# Fitting a nanobody to a bacterial YdhG-like protein

An asparagine on a helix of the target, a bacterial YdhG-like domain-containing protein, meets the starting nanobody in two ways: it hydrogen-bonds to the backbone of CDR1 and lies against a leucine of CDR2. All structures and outcomes here are computed predictions, untested by experiment.

Target sequence: MIDEKVDQLLQELQITNPERYELVQAARNAIYSVVPNATERVMYGGFMFSGDAQFCGVFAYREHVSVEFGRGCDLPDPRGVLEGSGKLRRHIRLVSIADITGKFLEQYVDAAYRNSKLT

Starting nanobody: QVQLVESGGGLVQPGGSLRLSCAASGFSFAYFAMTWVRQAPGKGPEWIATIGLLGKTEYADSTKGRFTISRDNAKNTLYLQMTSLKPEDTALYYCARTIILGPGVQKIDYRGPGTQVTVSS

Computed backbone of the complex, before any changes:
């Protein structure tokens, strides 16, 4: 079951910002490698990922991609890569594909996914 | 810019073997699933095999057991080893970069120009 808006947003991004498109796709692939059965839909102009509950979102900006964790405040941050000053939300800022490994995106996605199941 | 360039095609006798290669550049190869597709003259495209980021493979029934997809991330190269080739395997073979749209749902976002495989006596 796919949200046709996901494909549509990807196609638009591919045309309007090919560099961010590449980074978005690499980030999405990393998320699916950790949570293969995740569902994905467009929300707030980005790609929101859920198991039983939402656990992260991928948002493309002109010069970077943000991977957002709605309850990022609850995630351990042993690598010091989480950003954000709000009460709940944290994110990982990606400026290149090298940041996916260098900022340990898969580990934080796994932690967020496991945390989303504690209800 | 994404580039995919296939090689290794040619004329081969029935029962023969070929190894196709696809050189990838302009993107981070290791972060993408990759697919082989073939198209015979006058027919629509036929999916052959997909290999994921972690090496999981899936094959079409028509080529299962005869064709093997593999990847070498250090060389940015995708392979298709073909054995027990038949005249019906004659087609243009191209590699494609695959995007995931959901569980079990895939789409091609880039493909190469292809390499011709001809199986004939």
């Amino acid at each position: 079951m796919i949200d046709e808006k996901v494909d549509q947003l990807l196609q638009e991004l591919q045309i309007t910002n090919p560099e961010r498109y590449e980074l978005v796709q690499a980030a999405r692939n990393a998320i699916y490698s950790v949570v293969p059965n995740a569902t994905e839909r467009v929300m707030y102009g980005g790609f929101m990922f859920s198991g039983d509950a939402q656990f992260c979102g991928v948002f493309a900006y002109r010069e970077h991609v943000s991977v957002e964790f709605g309850r990022g405040c609850d995630l351990p941050d042993p690598r010091g890569v989480l950003e954000g000053s709000g009460k709940l939300r944290r994110h990982i800022r990606l400026v290149s594909i090298a940041d996916i490994t260098g900022k340990f995106l898969e580990q934080y996605v796994d932690a967020a996914y496991r945390n989303s199941k504690l209800t | 810019q994404v580039q995919l360039v296939e090689s290794g095609g040619g004329l081969v006798q029935p029962g023969g073997s070929l190894r196709l290669s696809c050189a990838a550049s302009g993107f981070s190869f290791a972060y993408f699933a990759m697919t082989w597709v073939r198209q015979a003259p006058g027919k629509g495209p036929e999916w052959i095999a997909t290999i994921g980021l972690l090496g999981k493979t899936e094959y079409a029934d028509s080529t299962k057991g005869r064709f093997t997809i593999s990847r070498d991330n250090a060389k940015n190269t995708l392979y298709l080893q073909m054995t027990s080739l038949k005249p019906e395997d004659t087609a243009l073979y191209y590699c494609a970069r695959t995007i995931i749209l959901g569980p079990g749902v895939q789409k091609i976002d880039y493909r190469g120009p292809g390499t011709q495989v001809t199986v004939s006596s």

That asparagine is target Asn29. Numbering is sequential along each chain and follows no antibody scheme. Every mutation is in the binder, and each trial is compared with the working design, the best so far.

## Trial 1

What follows from p.Tyr31Leu in CDR1 and p.Arg97His in CDR3?

Result: The variant ranks far worse. Binder Tyr31 normally rests on target Ala26, Ile97 and Ile100 and hydrogen-bonds to target Thr101, while binder Arg97 pairs with target Glu22. The variant cannot be placed reliably, perhaps because it lacks the broad ring, the long cation or both.

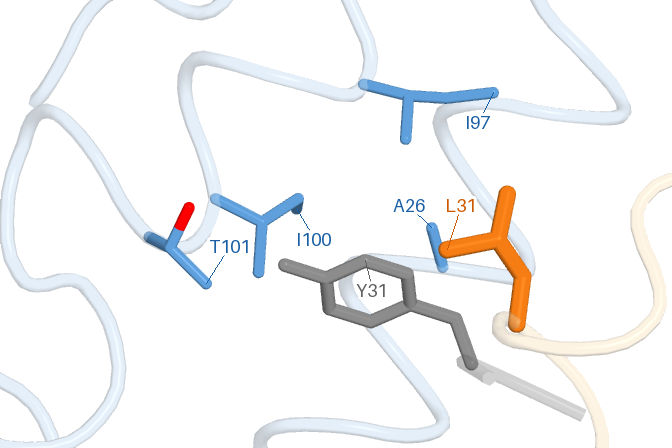
The p.Tyr31Leu site near target Ala26, Ile97, Ile100 and Thr101, with the old side chain gray, the new one orange and target residues blue. In every panel, a dashed line is a polar contact in that particular model; a bond that most other predictions lack is treated as absent in the text.

## Trial 2

How does p.Gly102Phe in CDR3 fare?

Result: The predicted effect is strongly negative. Binder Gly102 only grazes target Tyr32, yet with phenylalanine the binding arrangement becomes uncertain. The loop may lack room here, or need a backbone shape that glycine adopts easily.

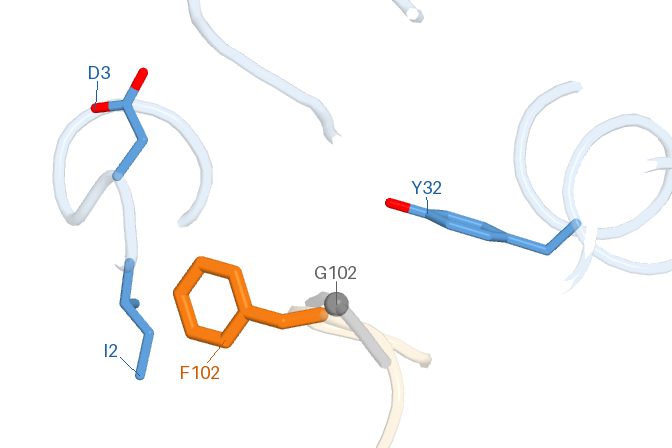
The p.Gly102Phe site with target Ile2, Asp3 and Tyr32.

## Trial 3

What happens with p.Phe32Thr in CDR1, p.Leu54Tyr in CDR2 and p.Ile99Phe in CDR3?

Result: This combination ranks far worse. Beforehand, binder Phe32 and Ile99 both lie against target Gln25, and binder Leu54 skims target Ser33. Afterward, no dependable complex emerges. Reshaping the cover over that glutamine may spoil the fit, but no mutation can be singled out.

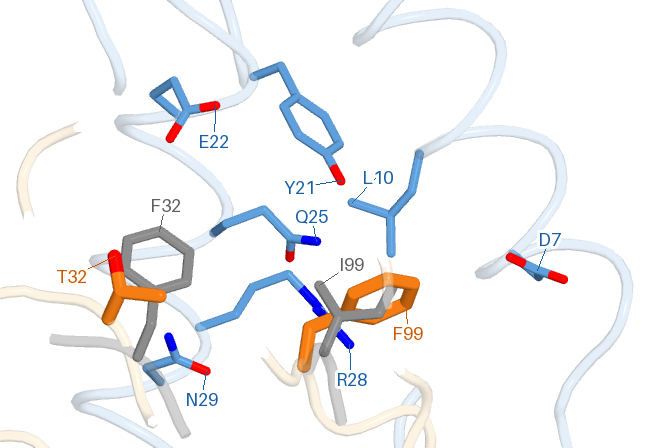
Mutations p.Ile99Phe and p.Phe32Thr near target Tyr21, Glu22, Gln25, Arg28 and Asn29.

## Trial 4

What is the effect of p.Leu54Gln with p.Asp109Leu in CDR3?

Result: The predicted effect is large and negative, and the binder's placement is unresolved. Binder Leu54 has little contact to lose, whereas Asp109 hydrogen-bonds to target Tyr21. A leucine side chain cannot make that bond, which may contribute.

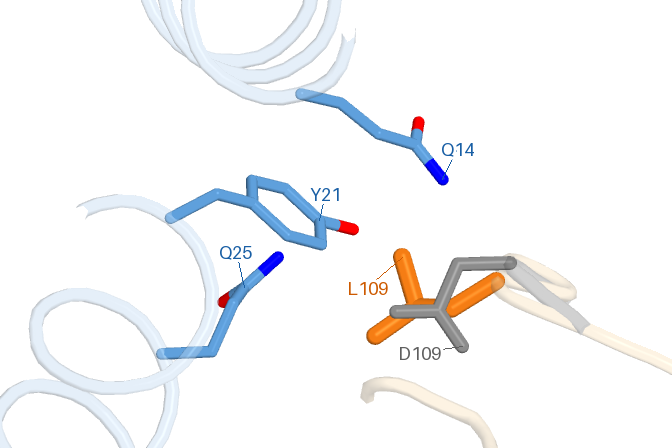
Mutation p.Asp109Leu, laid onto the earlier design's pose, with target Gln14, Tyr21 and Gln25.

## Trial 5

Where does p.Tyr110Asn, at the end of CDR3, rank?

Result: It ranks about the same and is not adopted. Binder Tyr110 hydrogen-bonds to target Gln14, which the shorter asparagine hardly reaches. That bond therefore seems to add little.

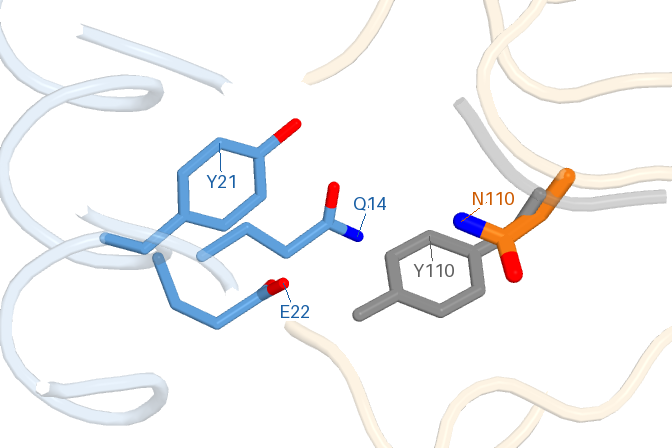
The p.Tyr110Asn site with target Gln14, Tyr21 and Glu22.

## Trial 6

What comes of p.Leu54Arg and p.Glu58Asp in CDR2, with p.Lys107Arg in CDR3?

Result: The variant ranks far better and becomes the working design. Where leucine only brushes target Ser33, binder Arg54 lies against it, hydrogen-bonds to its backbone and forms a salt bridge with target Glu106. Binder Arg107 keeps the lysine's salt bridge to target Asp7 and adds packing there. Binder position 58 makes no lasting contact before or after. Long cations meeting target acids plausibly explain the gain, though their shares are unknown.

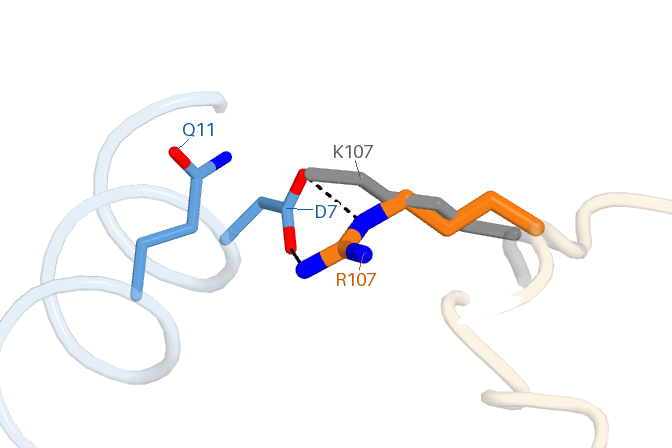
The p.Lys107Arg site with target Asp7 and Gln11.

## Trial 7

How do p.Arg54Leu, p.Pro103Arg and p.Arg107Lys fare together?

Result: They rank far worse. Binder position 54 loses its bridge to target Glu106 and most contact with Ser33, while binder Lys107 bridges to target Asp7 without the extra packing. In CDR3, Arg103 replaces proline's packing against target Asn37 with a hydrogen bond to that residue's backbone. The reversals probably matter, but removing the rigid proline could too.

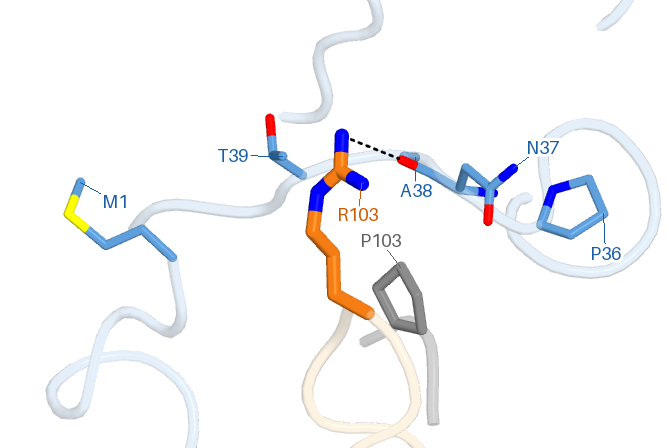
The p.Pro103Arg site with target Pro36, Asn37 and Ala38.

## Trial 8

What do p.Tyr31Phe and p.Arg54Lys do?

Result: The predicted effect is positive, and both enter the working design. Binder Phe31 gives up the hydrogen bond to target Thr101 but keeps the packing on target Ala26, Ile97 and Ile100 and the backbone bond to Asn29. Binder Lys54 retains only the bridge to target Glu106. The ring and the charge appear to be the useful features, although the contacts do not explain the improvement.

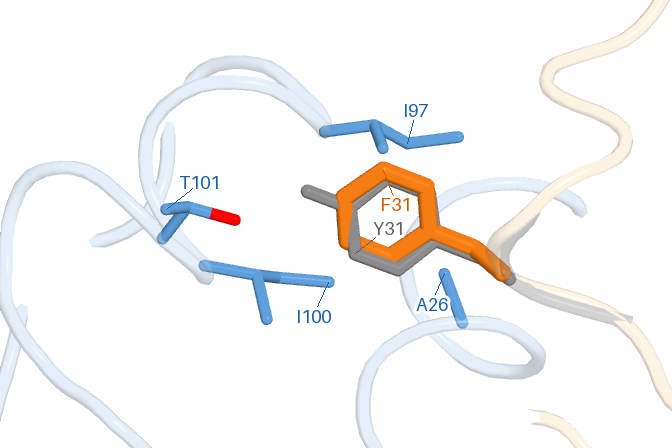
The p.Tyr31Phe site with target Ala26, Ile97, Ile100 and Thr101.

## Trial 9

Where does a variant with p.Phe32Tyr, p.Pro103Thr and p.Arg107Tyr rank?

Result: It ranks far worse, and its docking is uncertain. In the working design, binder Phe32 meets target Gln25, Pro103 meets target Asn37, and Arg107 pairs with target Asp7. Losing that charge pair is one possible cause, alongside the added hydroxyl in CDR1 and a looser CDR3.

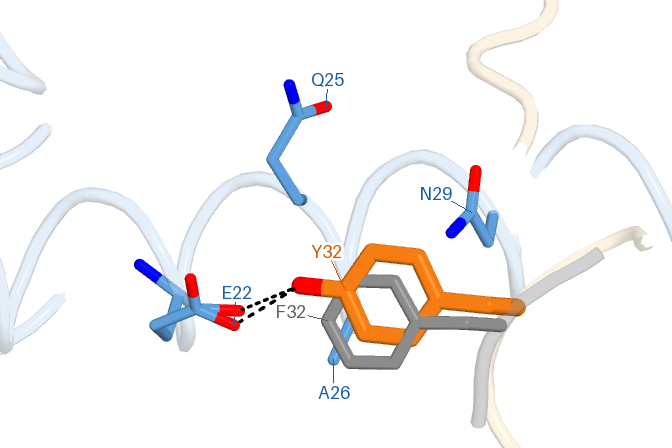
The p.Phe32Tyr site with target Glu22, Gln25, Ala26 and Asn29.

## Trial 10

What happens when CDR3 takes p.Val105Met and p.Arg107Tyr?

Result: The predicted effect is strongly negative. Binder position 105 shifts from target Ile2 to Met1. Binder Tyr107 lies against target Ile2 and Leu10, but offers Asp7 a hydrogen bond in place of a salt bridge.

Elsewhere, binder Phe31 trades target Ala26 for Thr101, and binder Phe32 and Ile99 pick up target Ala26 and Asn29, respectively. Binder Ile100 loses its backbone bond to target Arg28 and its packing against target Tyr32. The new contacts seem a poor exchange for the old.

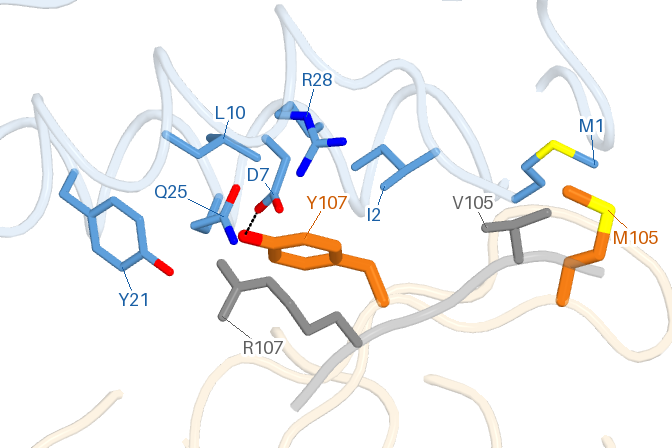
Mutations p.Arg107Tyr and p.Val105Met near target Met1, Ile2, Asp7 and Leu10.

## Trial 11

What follows from p.Phe31Ile, p.Phe32Leu and p.Gly102Trp?

Result: The variant ranks far worse, with no trustworthy placement. CDR1 loses the rings that cover target Ala26, Ile97, Ile100 and Gln25, and a bulky indole replaces the glycine near target Tyr32. Trial 2 suggests that such bulk could be enough to cause the drop.

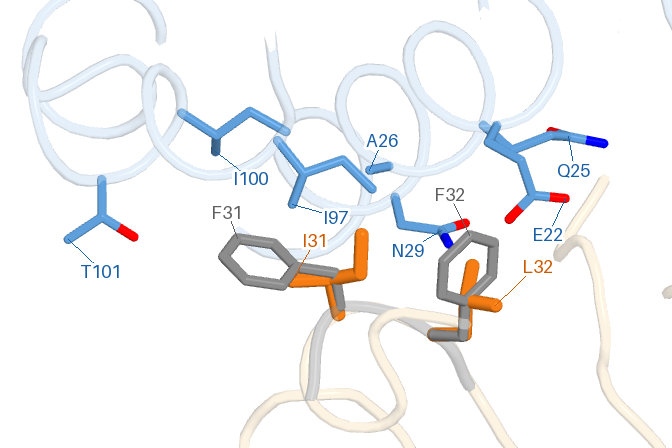
Mutations p.Phe31Ile and p.Phe32Leu, laid onto the earlier design's pose, near target Gln25, Ala26, Ile97 and Ile100.

## Trial 12

How does p.Ala33Phe in CDR1 fare?

Result: It ranks better and joins the working design. Binder Ala33 scarcely reaches target Asn29, whereas Phe33 packs against both target Asn29 and Tyr32. This lone mutation earns the credit, probably because its flat ring covers amide and aromatic surfaces beyond a methyl group's reach.

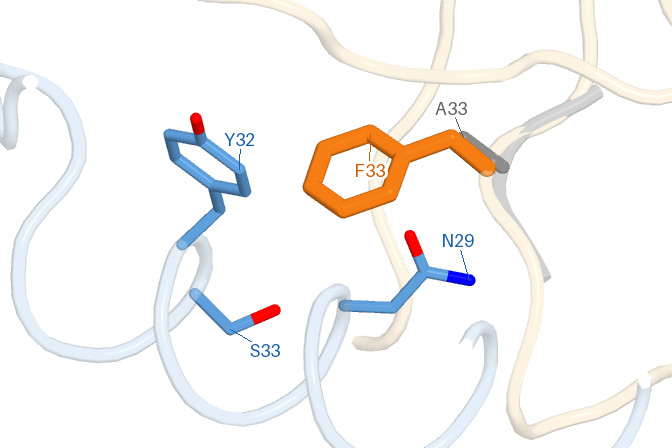
The p.Ala33Phe site with target Asn29, Tyr32 and Ser33.

## Trial 13

What is the effect of p.Ile100Trp and p.Arg107Val in CDR3?

Result: The predicted effect is negative. Binder Trp100 preserves isoleucine's backbone bond to target Arg28 and its contact with target Tyr32. Short, neutral Val107 loses hold of target Asp7, and binder Leu101 and Pro103 lose their packing on target Asp7 and Asn37. The missing arginine is the likelier cause, though tryptophan may also shift the loop.

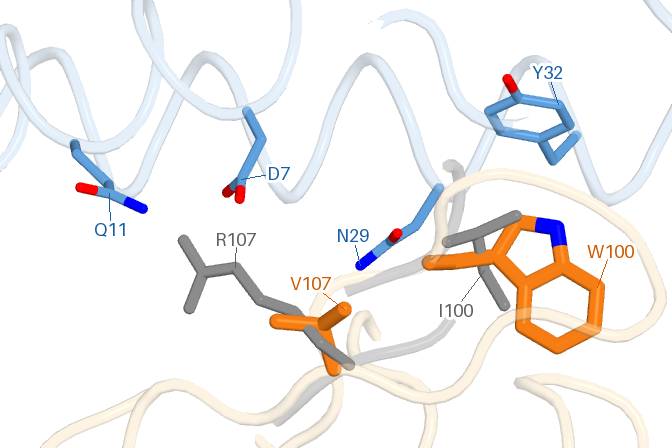
Mutations p.Ile100Trp and p.Arg107Val with target Asp7, Gln11, Asn29 and Tyr32.

## Trial 14

What comes of p.Arg97Gly, p.Arg107His and p.Asp109Ser?

Result: Together they rank far worse. The original CDR3 side chains form salt bridges with target Glu22 and Asp7 and a hydrogen bond with target Tyr21. Shorter, largely neutral replacements probably cannot sustain these links, but the modelled complex is too uncertain to show their contacts.

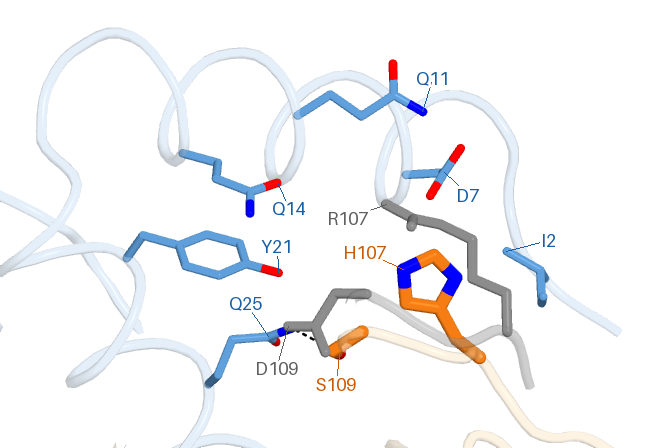
Mutations p.Arg107His and p.Asp109Ser near target Asp7, Gln11, Gln14 and Tyr21.

## Trial 15

How does the design respond to p.Arg97Leu, p.Leu101Thr and p.Asp109Asn?

Result: The predicted effect is large and negative. Binder Leu97 cannot keep the bridge to target Glu22. Binder Thr101 gives up leucine's packing on target Asp7 and only grazes Asp3, Val6 and Arg28, while binder Asn109 loses the hydrogen bond to target Tyr21. Target Glu22 instead bonds with binder Ser28 and meets binder Phe32, apparently without making up for these losses.

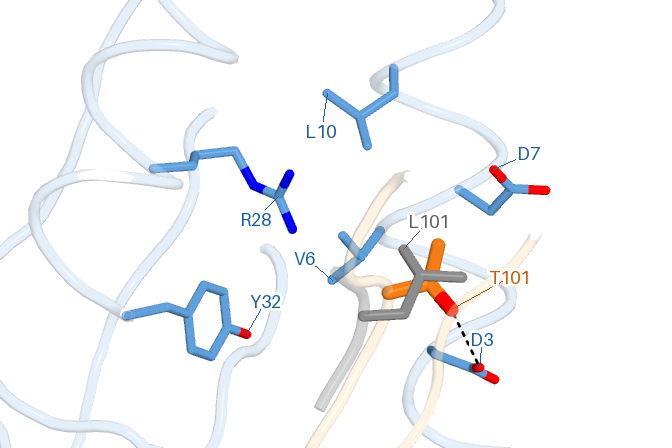
The p.Leu101Thr site with target Asp3, Val6, Asp7 and Arg28.

## Trial 16

What do p.Phe32Ile, p.Phe33Val and p.Ile100Val do?

Result: The variant ranks worse. Binder Val100 maintains the contacts with target Arg28 and Tyr32. In place of the rings' packing, binder Ile32 only brushes target Glu22, Gln25 and Asn29, and binder Val33 skims Asn29. Reduced coverage of this helix is the likely cost.

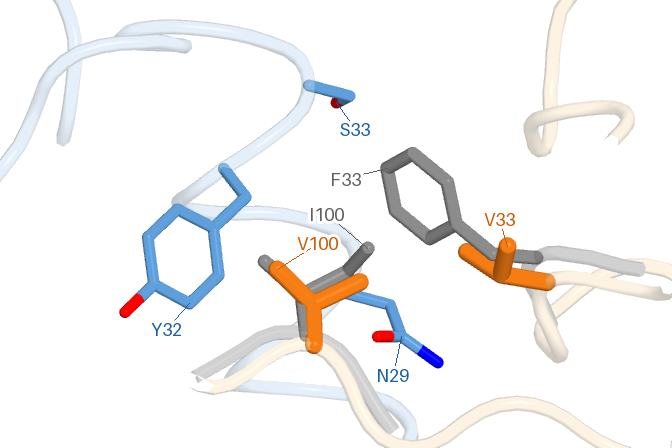
Mutations p.Ile100Val and p.Phe33Val with target Asn29, Tyr32 and Ser33.

## Trial 17

Where does p.Gly102Val rank?

Result: It ranks worse. Binder Gly102 lightly touches target Ile2, Tyr32 and Ala38, and valine has similarly faint contact with target Met1 and Asp3. These contacts explain little. Taken with trial 2, the outcome suggests that the loop depends on glycine's small size or backbone freedom.

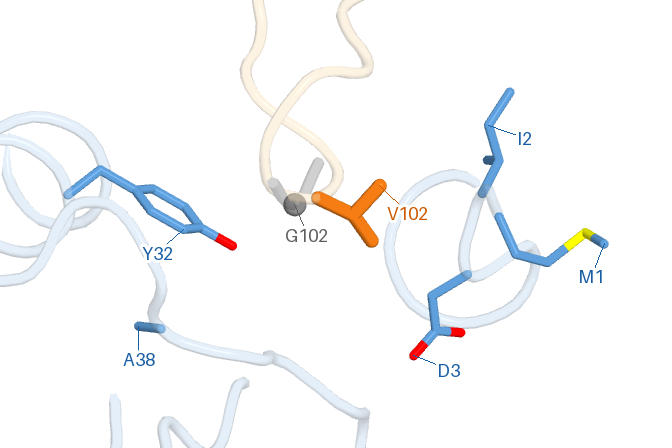
The p.Gly102Val site with target Met1, Ile2, Asp3, Tyr32 and Ala38.

## Trial 18

What happens with p.Phe33Asn, p.Leu53Ser and p.Tyr110Asn?

Result: The predicted effect is negative. Binder Asn33 loses the ring's packing on target Asn29 and Tyr32, keeping only a light touch on Asn29. In CDR2, Ser53 loses leucine's contact with that same asparagine. Binder Asn110 again forfeits the bond to target Gln14. Since that mutation alone changes little in trial 5, the lost packing probably matters more.

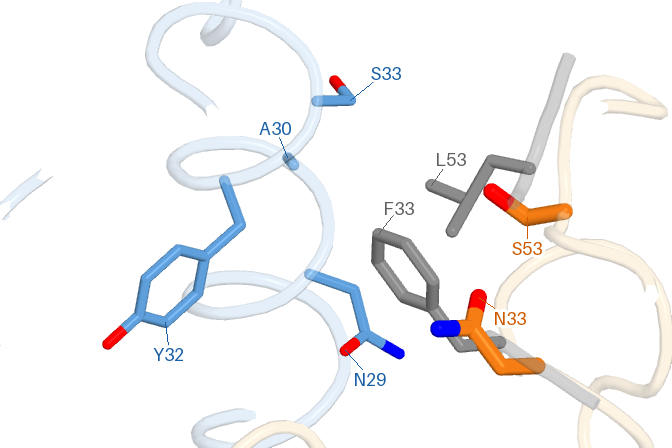
Mutations p.Phe33Asn and p.Leu53Ser with target Asn29, Ala30, Tyr32 and Ser33.

## The final design

The best design overall comes from trial 12 and carries p.Tyr31Phe, p.Ala33Phe, p.Leu54Lys, p.Glu58Asp and p.Lys107Arg. It ranks far better than the start, and its interface is predicted with confidence.

Final sequence: QVQLVESGGGLVQPGGSLRLSCAASGFSFAFFFMTWVRQAPGKGPEWIATIGLKGKTDYADSTKGRFTISRDNAKNTLYLQMTSLKPEDTALYYCARTIILGPGVQRIDYRGPGTQVTVSS

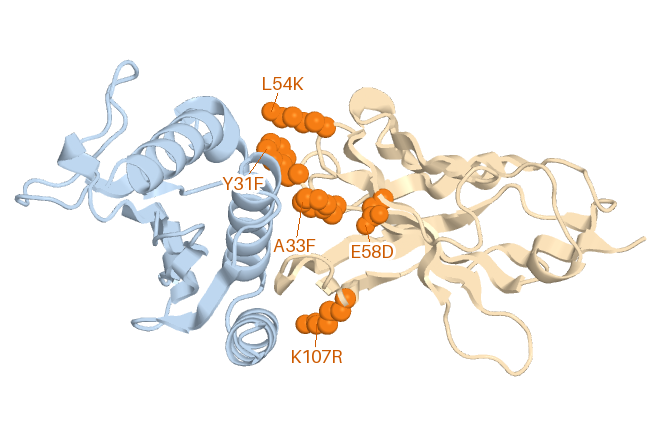
The whole final complex, with the target pale blue, the binder pale orange and side chains that differ from the start as orange spheres.

## What this target wants from a binder

The predictions favor aromatic cover along the helix bearing target Asn29. Binder Phe31 bonds to that asparagine through its backbone and rests on target Ile97 and Ile100, while binder Phe32 covers target Gln25. Binder Phe33, the only gain isolated to one mutation, covers target Asn29 and Tyr32, with binder Leu53 also meeting the asparagine.

They also favor long, positive side chains facing the target's acids: binder Lys54 or Arg54 at Glu106, binder Arg97 at Glu22, and binder Arg107 at Asp7. These preferences are inferred from combined mutations.

Elsewhere in CDR3, the predictions favor keeping Gly102, the backbone bond from binder Ile100 to target Arg28, binder Leu101 against target Asp7, and binder Asp109 bonded to target Tyr21. Binder position 110 tolerates asparagine.

They disfavor bulk at binder position 102, smaller replacements for the CDR1 rings, and neutral residues at binder positions 97 and 107, even when new contacts appear in return.